# Designing a minibinder against BrxF

The target was BrxF, a P-loop-containing protein of the BREX-3 system from Coriobacteriia; the sequence used may cover just one domain. The site combined a helical face, a neighboring stretch of acidic, polar and nonpolar residues, and a strand with adjoining loops. All structures and outcomes here were computed with a structural model and remain unverified by measurement.

Target sequence: MGRAISGRRYLRRRQASYPRPLFFCCELDGITDDAISMNVAIARRLADISPTLRSIRLESCFVSALTDLPEGVVIRDIDVLFNPAYKVDVVALLCSAYRKHHFDLVWPGRFEDSQLLYAVEGCQDYKAFDIDRYDITCIY

Starting binder, 78 residues: GNEEKQELVVAFQKKGKANPEKSEEFVKEFMETVKRDYGGDAEAIKFLIDLVQIIITNTKLKRLALKELKKLYNEVKN

In silico complex, binder last:
């Protein structure tokens, strides 16, 4: 079951146990401002792979980029994962990758009504993820 | 270097994702930069085509950018 907690409440209860990865949907000083941008690192790895194999190799390329970073790093800018050509559940991919290397993330979209939203409604890259389908925590 | 091209496309992605209604404007700006910095470099343009395929998520933005990049590539490679 997904959880949603306000940024203020999270700051008061940072030591509590939360389903991870944490999805930061708000700015939190000393946490989100130091997040490491990932688009370039992931794209670099995918550029070396045949276009027809990129969807299959997507998670491994993402995990490879993560393992260059410290455990527990906060990452951001993961738009590469949202390419409409990939038939992948991005939130599920993030949860799967978390088991291989621990991280939390700044969500590259909005959080509304228990949904993580990416891009603009009506566009082909628009995605909505019901957080109740995942074992994660969203901080709004 | 390749890092500079990667960062250019990432910045282009951020603009297009936030304001897809301005895709034509953003493609024009992107292509001005590409022509200025890489206009005689067929291999750089080929690499930019790959990066746009990988990084750009908005389908209109991607289609317009690829059209212009492929046109430029064909002009440069002769």
């Amino acid at each position: 079951m997904g959880r949603a907690i306000s940024g203020r409440r999270y700051l008061r209860r940072r030591q509590a146990s939360y389903p991870r990865p944490l999805f930061f949907c708000c700015e939190l000083d000393g946490i989100t401002d130091d997040a490491i941008s990932m688009n370039v690192a992931i794209a670099r790895r995918l550029a070396d792979i045949s276009p027809t194999l990129r969807s299959i190799r997507l998670e491994s390329c993402f995990v490879s980029a993560l393992t260059d970073l410290p455990e527990g790093v906060v990452i951001r800018d993961i738009d590469v994962l949202f390419n409409p050509a990939y038939k992948v559940d991005v939130v599920a991919l993030l949860c799967s990758a978390y088991r291989k290397h621990h991280f939390d993330l700044v969500w590259p979209g909005r959080f509304e009504d228990s949904q993580l939203l990416y891009a603009v409604e009506g566009c082909q890259d628009y995605k909505a993820f019901d957080i109740d389908r995942y074992d994660i925590t969203c901080i709004y | 270097g390749n890092e500079e091209k990667q960062e250019l496309v990432v910045a282009f992605q951020k603009k297009g994702k936030a304001n897809p209604e301005k895709s034509e404007e953003f493609v024009k700006e992107f292509m001005e930069t590409v022509k200025r910095d890489y206009g005689g470099d067929a291999e750089a343009i080929k690499f930019l085509i790959d990066l746009v395929q990988i990084i750009i998520t908005n389908t209109k933005l991607k289609r317009l950018a690829l059209k212009e990049l492929k046109k430029l590539y064909n002009e440069v490679k002769n």

In the starting complex, the binder's first helix ran from target V40 and R44 toward D79 and Y118. The end of its third helix placed I54 against target A43, L46, A47 and R54. The following loop met target D125, and the fourth helix reached target Q124 and N83. Each design was made from, and compared with, the best one so far, called the reference.

## The end of the third helix

The first design combined I54→D and I55→F, and the predicted verdict was detrimental. Binder I54 had filled a largely nonpolar patch, whereas aspartate touched only target A43 and V80. Phenylalanine at 55 left target A43 for N39, D77 and D79, and binder K62 lost its hydrogen bond to target N83. Putting a charge on a nonpolar patch and enlarging its neighbor could both have been costly, and this design did not separate them.

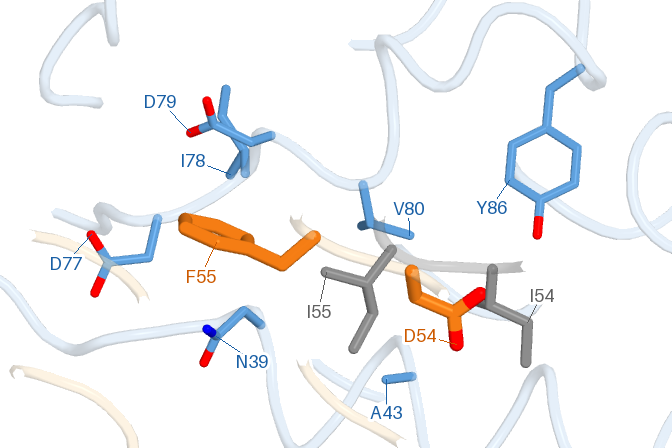
Binder edits I54→D and I55→F near target N39, A43, D77, D79 and V80, with old side chains in gray, new ones in orange and target residues in blue. These views use one predicted model apiece and draw its polar contacts as dashes; the discussion ignores those that don't recur across predictions.

Grafting I55→V onto the reference improved its predicted grip on the target. Isoleucine had leaned on target A43, while the shorter valine settled against V80. Binder D50 gained a salt bridge to target R54, and the backbone of binder I54 gained a hydrogen bond to target N83, although binder Q13 lost one to target D79. Trimming a single carbon probably let the helix end seat better while staying nonpolar. This design became the reference.

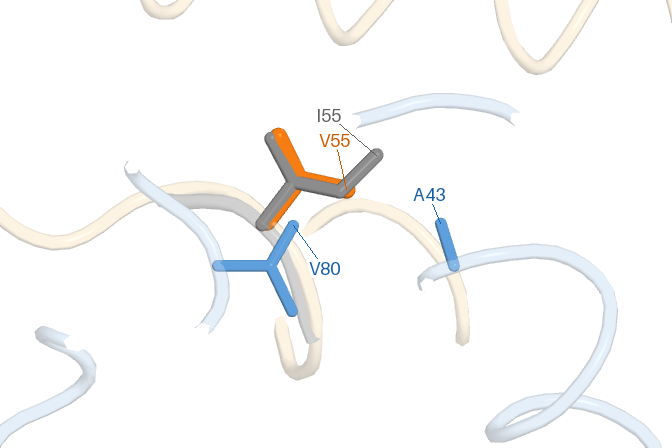
Binder edit I55→V with target A43 and V80.

## The fourth helix and the loops

Swapping in K62→V left a binder predicted to be weaker. Lysine had reached from the fourth helix to hydrogen bond with target N83, and valine made no lasting contact. Binder Q13 recovered its hydrogen bond to target D79, but the bridge from binder D50 to target R54 disappeared. A short, branched, nonpolar side chain seemed a poor match for this polar edge.

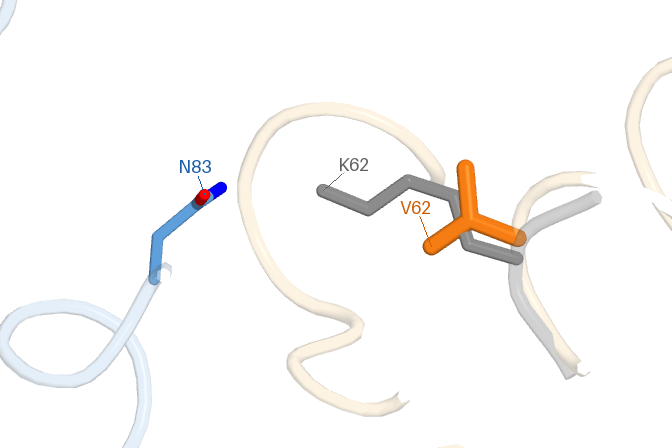
Binder edit K62→V with target N83.

The P20→E variant was judged detrimental to predicted binding. Proline, in the loop after the binder's first helix, had rested on target V120; glutamate only grazed C123. The edit may have cost a small nonpolar contact while bringing a charge near a target loop that offered it no partner.

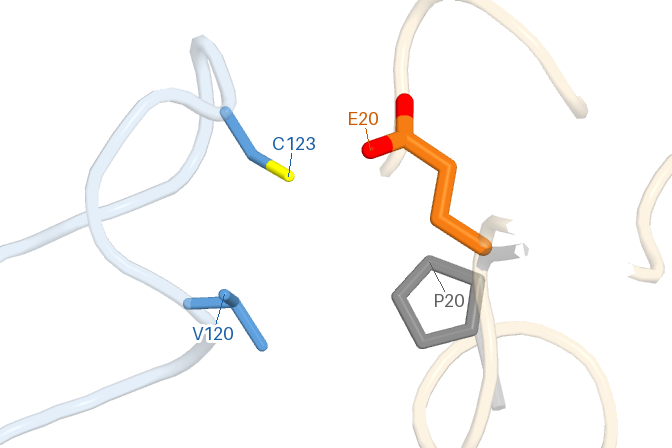
Binder edit P20→E with target V120 and C123.

Adding T57→K to the reference sharply loosened its modelled grip. Threonine, in the loop after the third helix, had nestled against target F82, N83 and D125 and hydrogen bonded to D125. Lysine might seem a natural partner for that aspartate, but the model could not place it reliably. A long, charged side chain was probably too much for this enclosed spot.

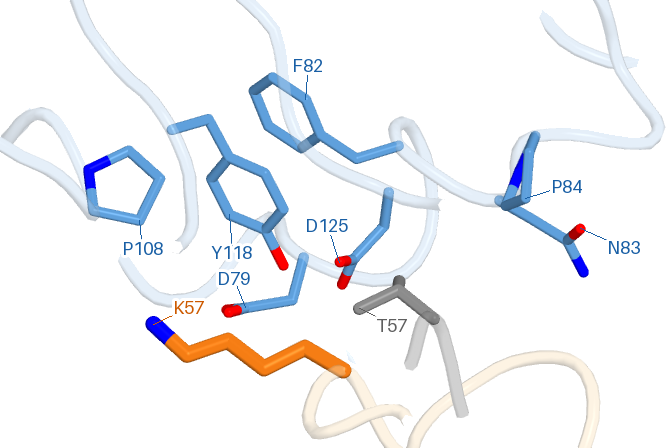
Binder edit T57→K with target D79, F82, N83, Y118 and D125.

## The helical face and its surroundings

With D50→Y swapped in, the binder was expected to be weaker. Aspartate on the third helix had paired with target R54. Tyrosine instead lay against target A43 and A47 and hydrogen bonded to their backbone. Contacts shifted elsewhere too: binder Q6 left target R44, binder V10 traded target N39 for D77, and the backbone of binder Q53 released target N83. The ring's new contacts apparently did not repay the lost charge pair and altered seating.

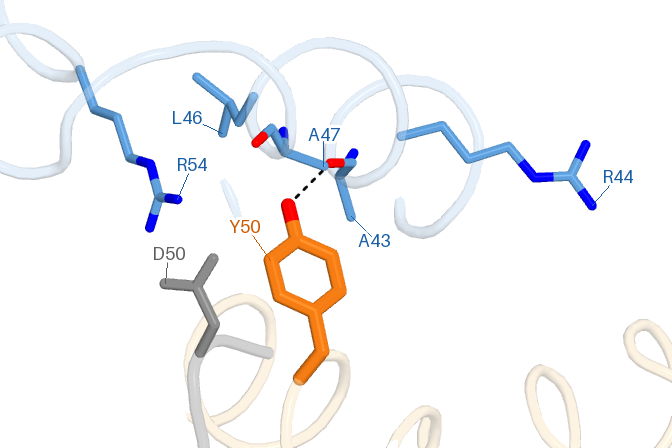
Binder edit D50→Y with target A43, R44, L46, A47 and R54.

The predicted verdict on D50→Q was also detrimental. Glutamine made no bridge to target R54 and merely brushed A47. Binder Q6 and V10 again lost contact with target R44 and N39, and the backbone of binder I54 let go of target N83. Since two quite different neutral residues both fell short, the negative charge was probably what suited position 50.

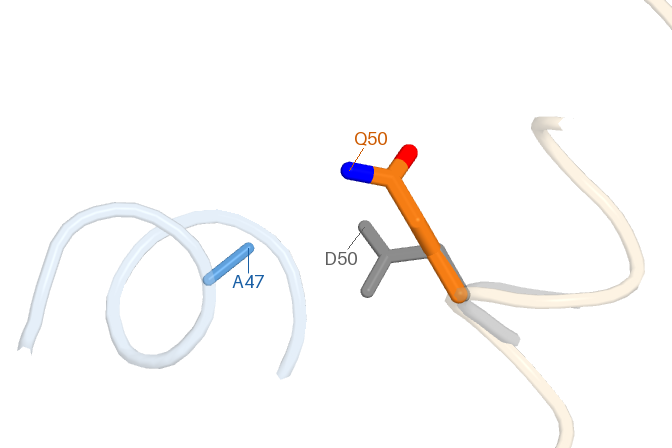
Binder edit D50→Q with target A47, the old binder overlaid on the new pose.

Grafting K17→L and I54→T onto the reference loosened its predicted grip. On the first helix, K17 had formed a salt bridge with target D79 and a hydrogen bond to the backbone of P108, while lying against Y118. Leucine touched only target Y118 and A119. Threonine at 54 kept target A43 but lost L46, A47 and R54, and the bridge from binder D50 also went. A smaller, more polar residue plausibly underfilled the patch, although either edit could have caused the decline.

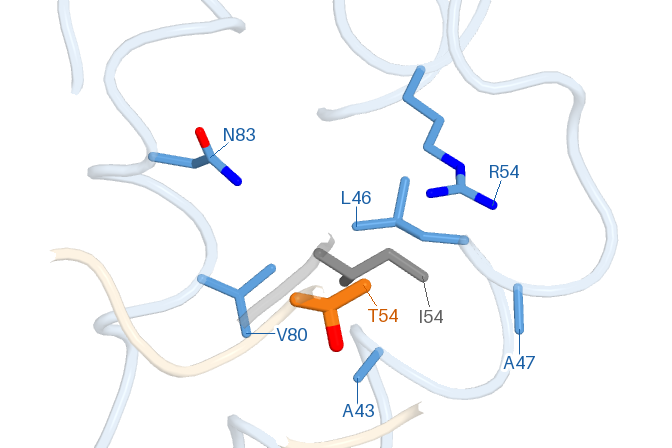
Binder edit I54→T with target A43, L46, A47, R54, V80 and N83.

## The first helix and the polar rim

Swapping in Q13→E and K62→Q produced a far weaker binder in the model. Q13, on the first helix, had rested against target D79 and hydrogen bonded to Y118. Glutamate brought a negative charge close to that same aspartate, while glutamine at 62 scarcely reached target N83. Binder K17 also lost target P108, and binder P20 lost V120. Repulsion from target D79 was a plausible cause, but this design alone could not apportion the loss.

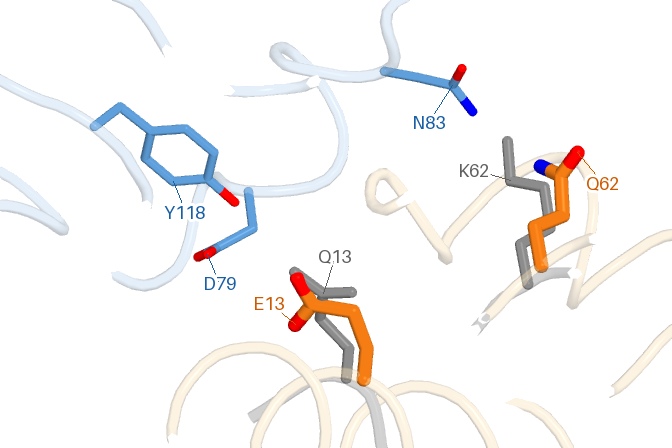
Binder edits Q13→E and K62→Q with target D79, N83 and Y118.

The V10→Y variant came out as detrimental in the prediction. Valine on the first helix had sat against target N39 and V40, and tyrosine retained only N39. Binder Q6 lost target R44, D50 lost its salt bridge, and the backbone of Q53 lost target N83. Such scattered losses suggested that the large ring disturbed how the binder sat on the target.

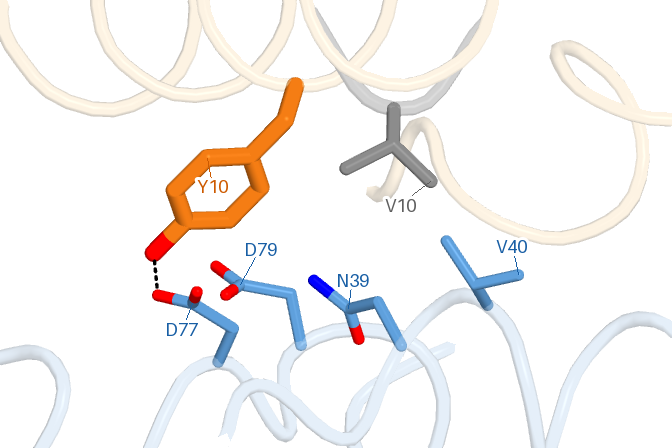
Binder edit V10→Y with target N39, V40, D77 and D79.

Adding K17→M and P20→M left the predicted grip about unchanged. Methionine at 17 gave up lysine's links to target D79 and P108 and lay against Y118 and A119, while methionine at 20 only skimmed target V120. Neither lysine's salt bridge nor proline's close contact was therefore indispensable, at least in this pairing. Because leucine at 17 had made the same contacts as methionine, this also cast suspicion on I54→T in the earlier pair, without proving it responsible.

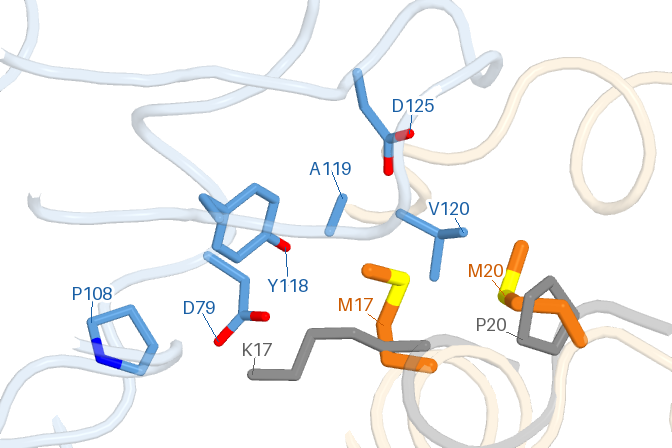
Binder edits K17→M and P20→M with target D79, P108, Y118, A119 and V120.

Swapping in K62→Q alone gave a binder predicted to be about as good. Glutamine lost the hydrogen bond to target N83 and stayed only marginally in touch with it. The missing bond was thus unlikely to explain valine's poorer result by itself; a flexible, polar side chain may have mattered more. The result also pointed to Q13→E as the main source of the large loss when the two edits were combined.

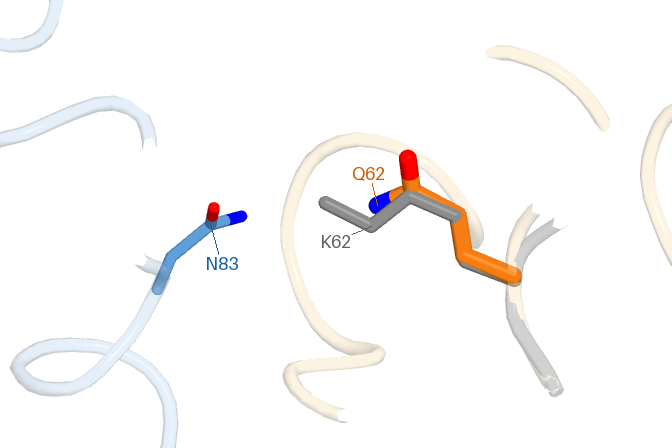
Binder edit K62→Q with target N83.

The variant with E3→D and Q53→L was predicted to be inconsequential. In this reference, E3 near the start of the first helix had only brushed target V40, and aspartate formed a salt bridge with R44. Position 53, on the third helix, bonded to target N83 through its backbone, which leucine did equally well. Binder Q13 lost its packing against target D79, and the added bridge brought no evident net gain.

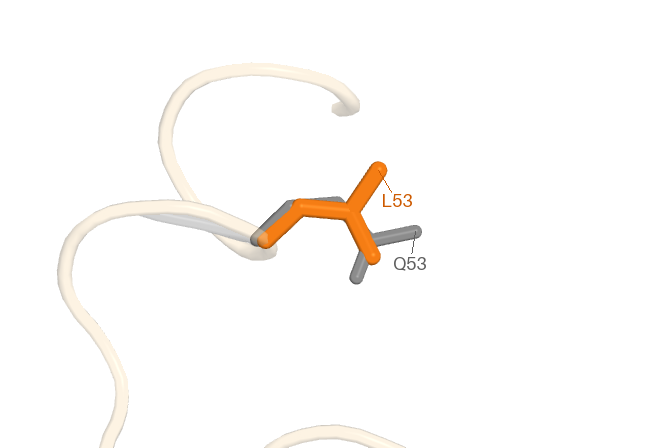
Binder edit Q53→L, with no target residue near enough to be drawn.

Grafting K62→Y onto the reference greatly loosened its predicted grip. Tyrosine lost the hydrogen bond to target N83 and found no stable replacement, while binder Q13 slipped off target D79. These changes did not explain so large a drop. Still, lysine and glutamine had both outperformed valine and tyrosine, consistent with a preference for flexible, polar side chains here.

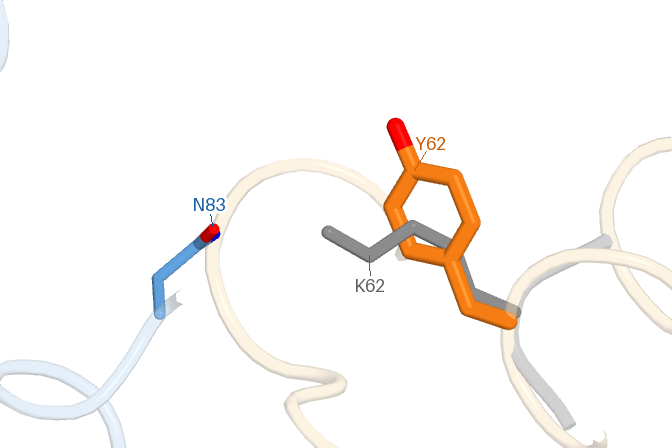
Binder edit K62→Y with target N83.

With Q6→I and N74→D swapped in, the binder was predicted to be far stronger. Isoleucine on the first helix lay against target V40 and R44, as glutamine had, but offered a wholly nonpolar surface to the valine and the arginine's hydrocarbon stem. Position 74, on the fourth helix, had no persistent target contact before or after. The backbone of binder I54 gained a hydrogen bond to target Y86. Better packing at 6 was a reasonable inference, but an indirect effect of D74 could not be excluded. Both edits were carried into the new reference.

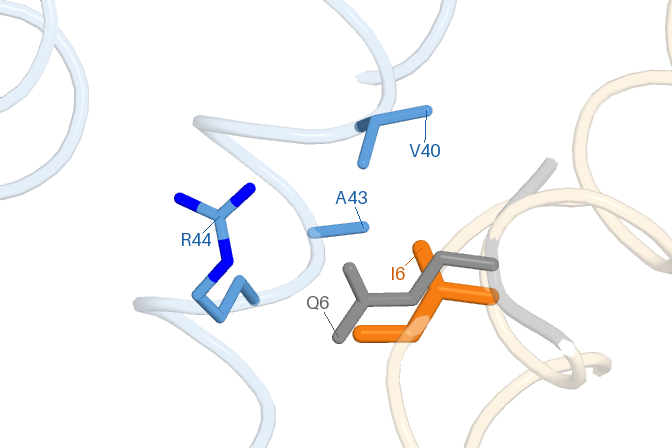
Binder edit Q6→I with target V40, A43 and R44.

## The central loop and its flanking helices

The predicted verdict on T57→V was inconsequential. Valine, similar in shape to threonine, gave up the hydrogen bond to target D125 but still lay against F82, N83 and D125, and also reached D79 and Y118. Binder T59 gained a hydrogen bond to target Q124, whereas binder Q13 lost target D79 and Y118, and binder I54 lost Y86. Set beside the lysine result, this suggested that compact shape mattered more than the hydroxyl.

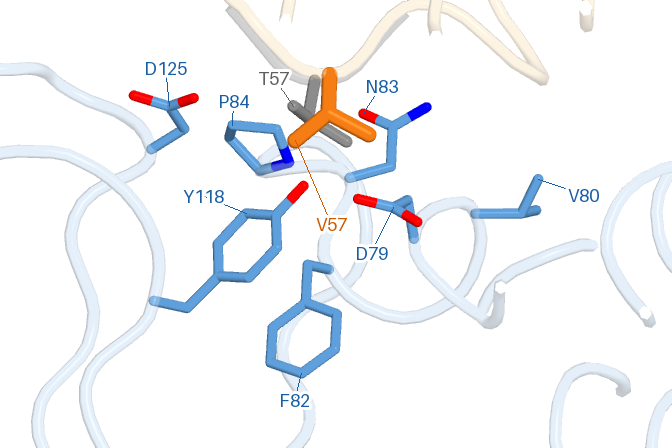
Binder edit T57→V with target D79, F82, N83, Y118 and D125.

Adding I6→V and I56→P to the reference greatly weakened its modelled grip. Valine at 6 kept target V40 and R44. In the loop, I56 had hardly met target N83, whereas proline pressed against D79, V80 and N83. Binder K17 gained a salt bridge to target D125 but lost its packing on D79, and binder Q13 lost both D79 and Y118. Proline's constrained backbone may have reshaped the loop, though the smaller side chain at 6 could also have contributed.

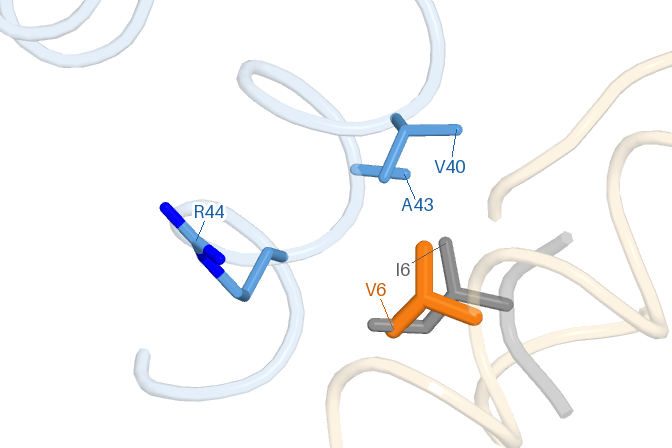
Binder edit I6→V with target V40, A43 and R44.

Swapping in E3→D and D50→E left a binder expected to be about equally good. In this reference E3 already formed a salt bridge with target R44, and aspartate preserved it. Glutamate at 50 kept the bridge to target R54 and also packed against it. Together with the tyrosine and glutamine results, this suggested that charge mattered more than exact length at position 50.

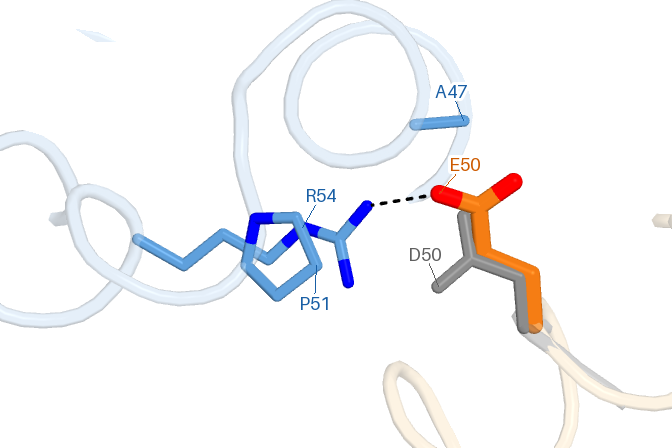
Binder edit D50→E with target A47, P51 and R54.

The variant carrying V55→R and T57→I was predicted to be strongly detrimental. V55 had rested on target V80, and T57 had fitted among target F82, N83 and D125; neither replacement could be positioned with confidence. Both edits added bulk where compact residues had served, and arginine added a charge. Crowding was a likely reason, but it could not be assigned to either edit alone.

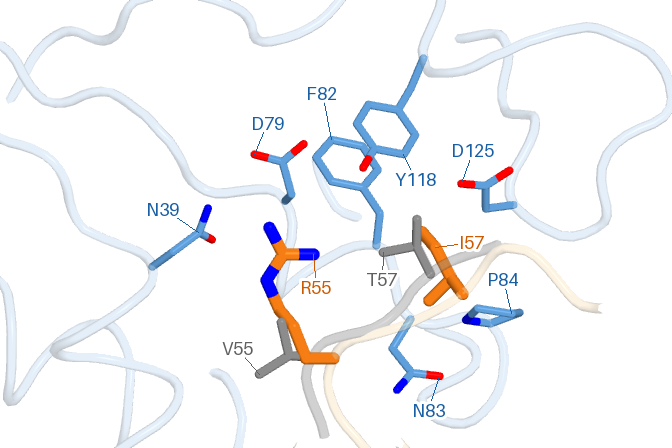
Binder edits V55→R and T57→I with target N39, D79, F82, N83, Y118 and D125.

## What BrxF wants from a binder

The best design carried Q6→I, I55→V and N74→D. It was predicted to bind far better than the starting design, and its interface was modelled with confidence.

Final sequence: GNEEKIELVVAFQKKGKANPEKSEEFVKEFMETVKRDYGGDAEAIKFLIDLVQIVITNTKLKRLALKELKKLYDEVKN

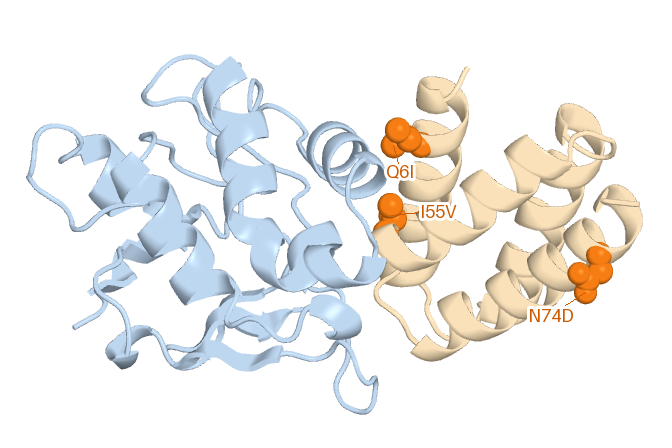
The whole final complex, with the target in pale blue, the binder in pale orange and side chains that differ from the start as orange spheres.

On the helical face, the predictions favored moderately sized aliphatic side chains: binder I6 against target V40 and R44, V10 against N39 and V40, and I54 across A43, L46, A47 and R54. The evidence for I6 and I54 came from paired edits, and I6 was never separated from D74. Binder position 50 favored an acid, aspartate or glutamate, to meet target R54.

At the center, the predictions favored compact residues: binder V55 against target V80, and threonine or valine at 57 beside target F82, N83 and D125. Backbone hydrogen bonds from binder Q53, I54 and N58 to target N83, Y86 and D125 accompanied this fit. Around the rim, they favored neutral Q13 beside target D79 and Y118, and lysine or glutamine at 62 near target N83. Paired edits suggested more latitude at binder positions 3, 17, 20 and 53.

The predictions disfavored lysine at binder position 57, tyrosine at 10, valine or tyrosine at 62, the neutral replacements tried at 50, and glutamate at 20 or, by inference, at 13. Polar replacements at 54, bulky ones at 55 and proline at 56 appeared only in poorer paired designs, so they warrant caution. Overall, the model favored a close, uncrowded fit with well-matched charges, and new contacts alone did not reliably improve a design.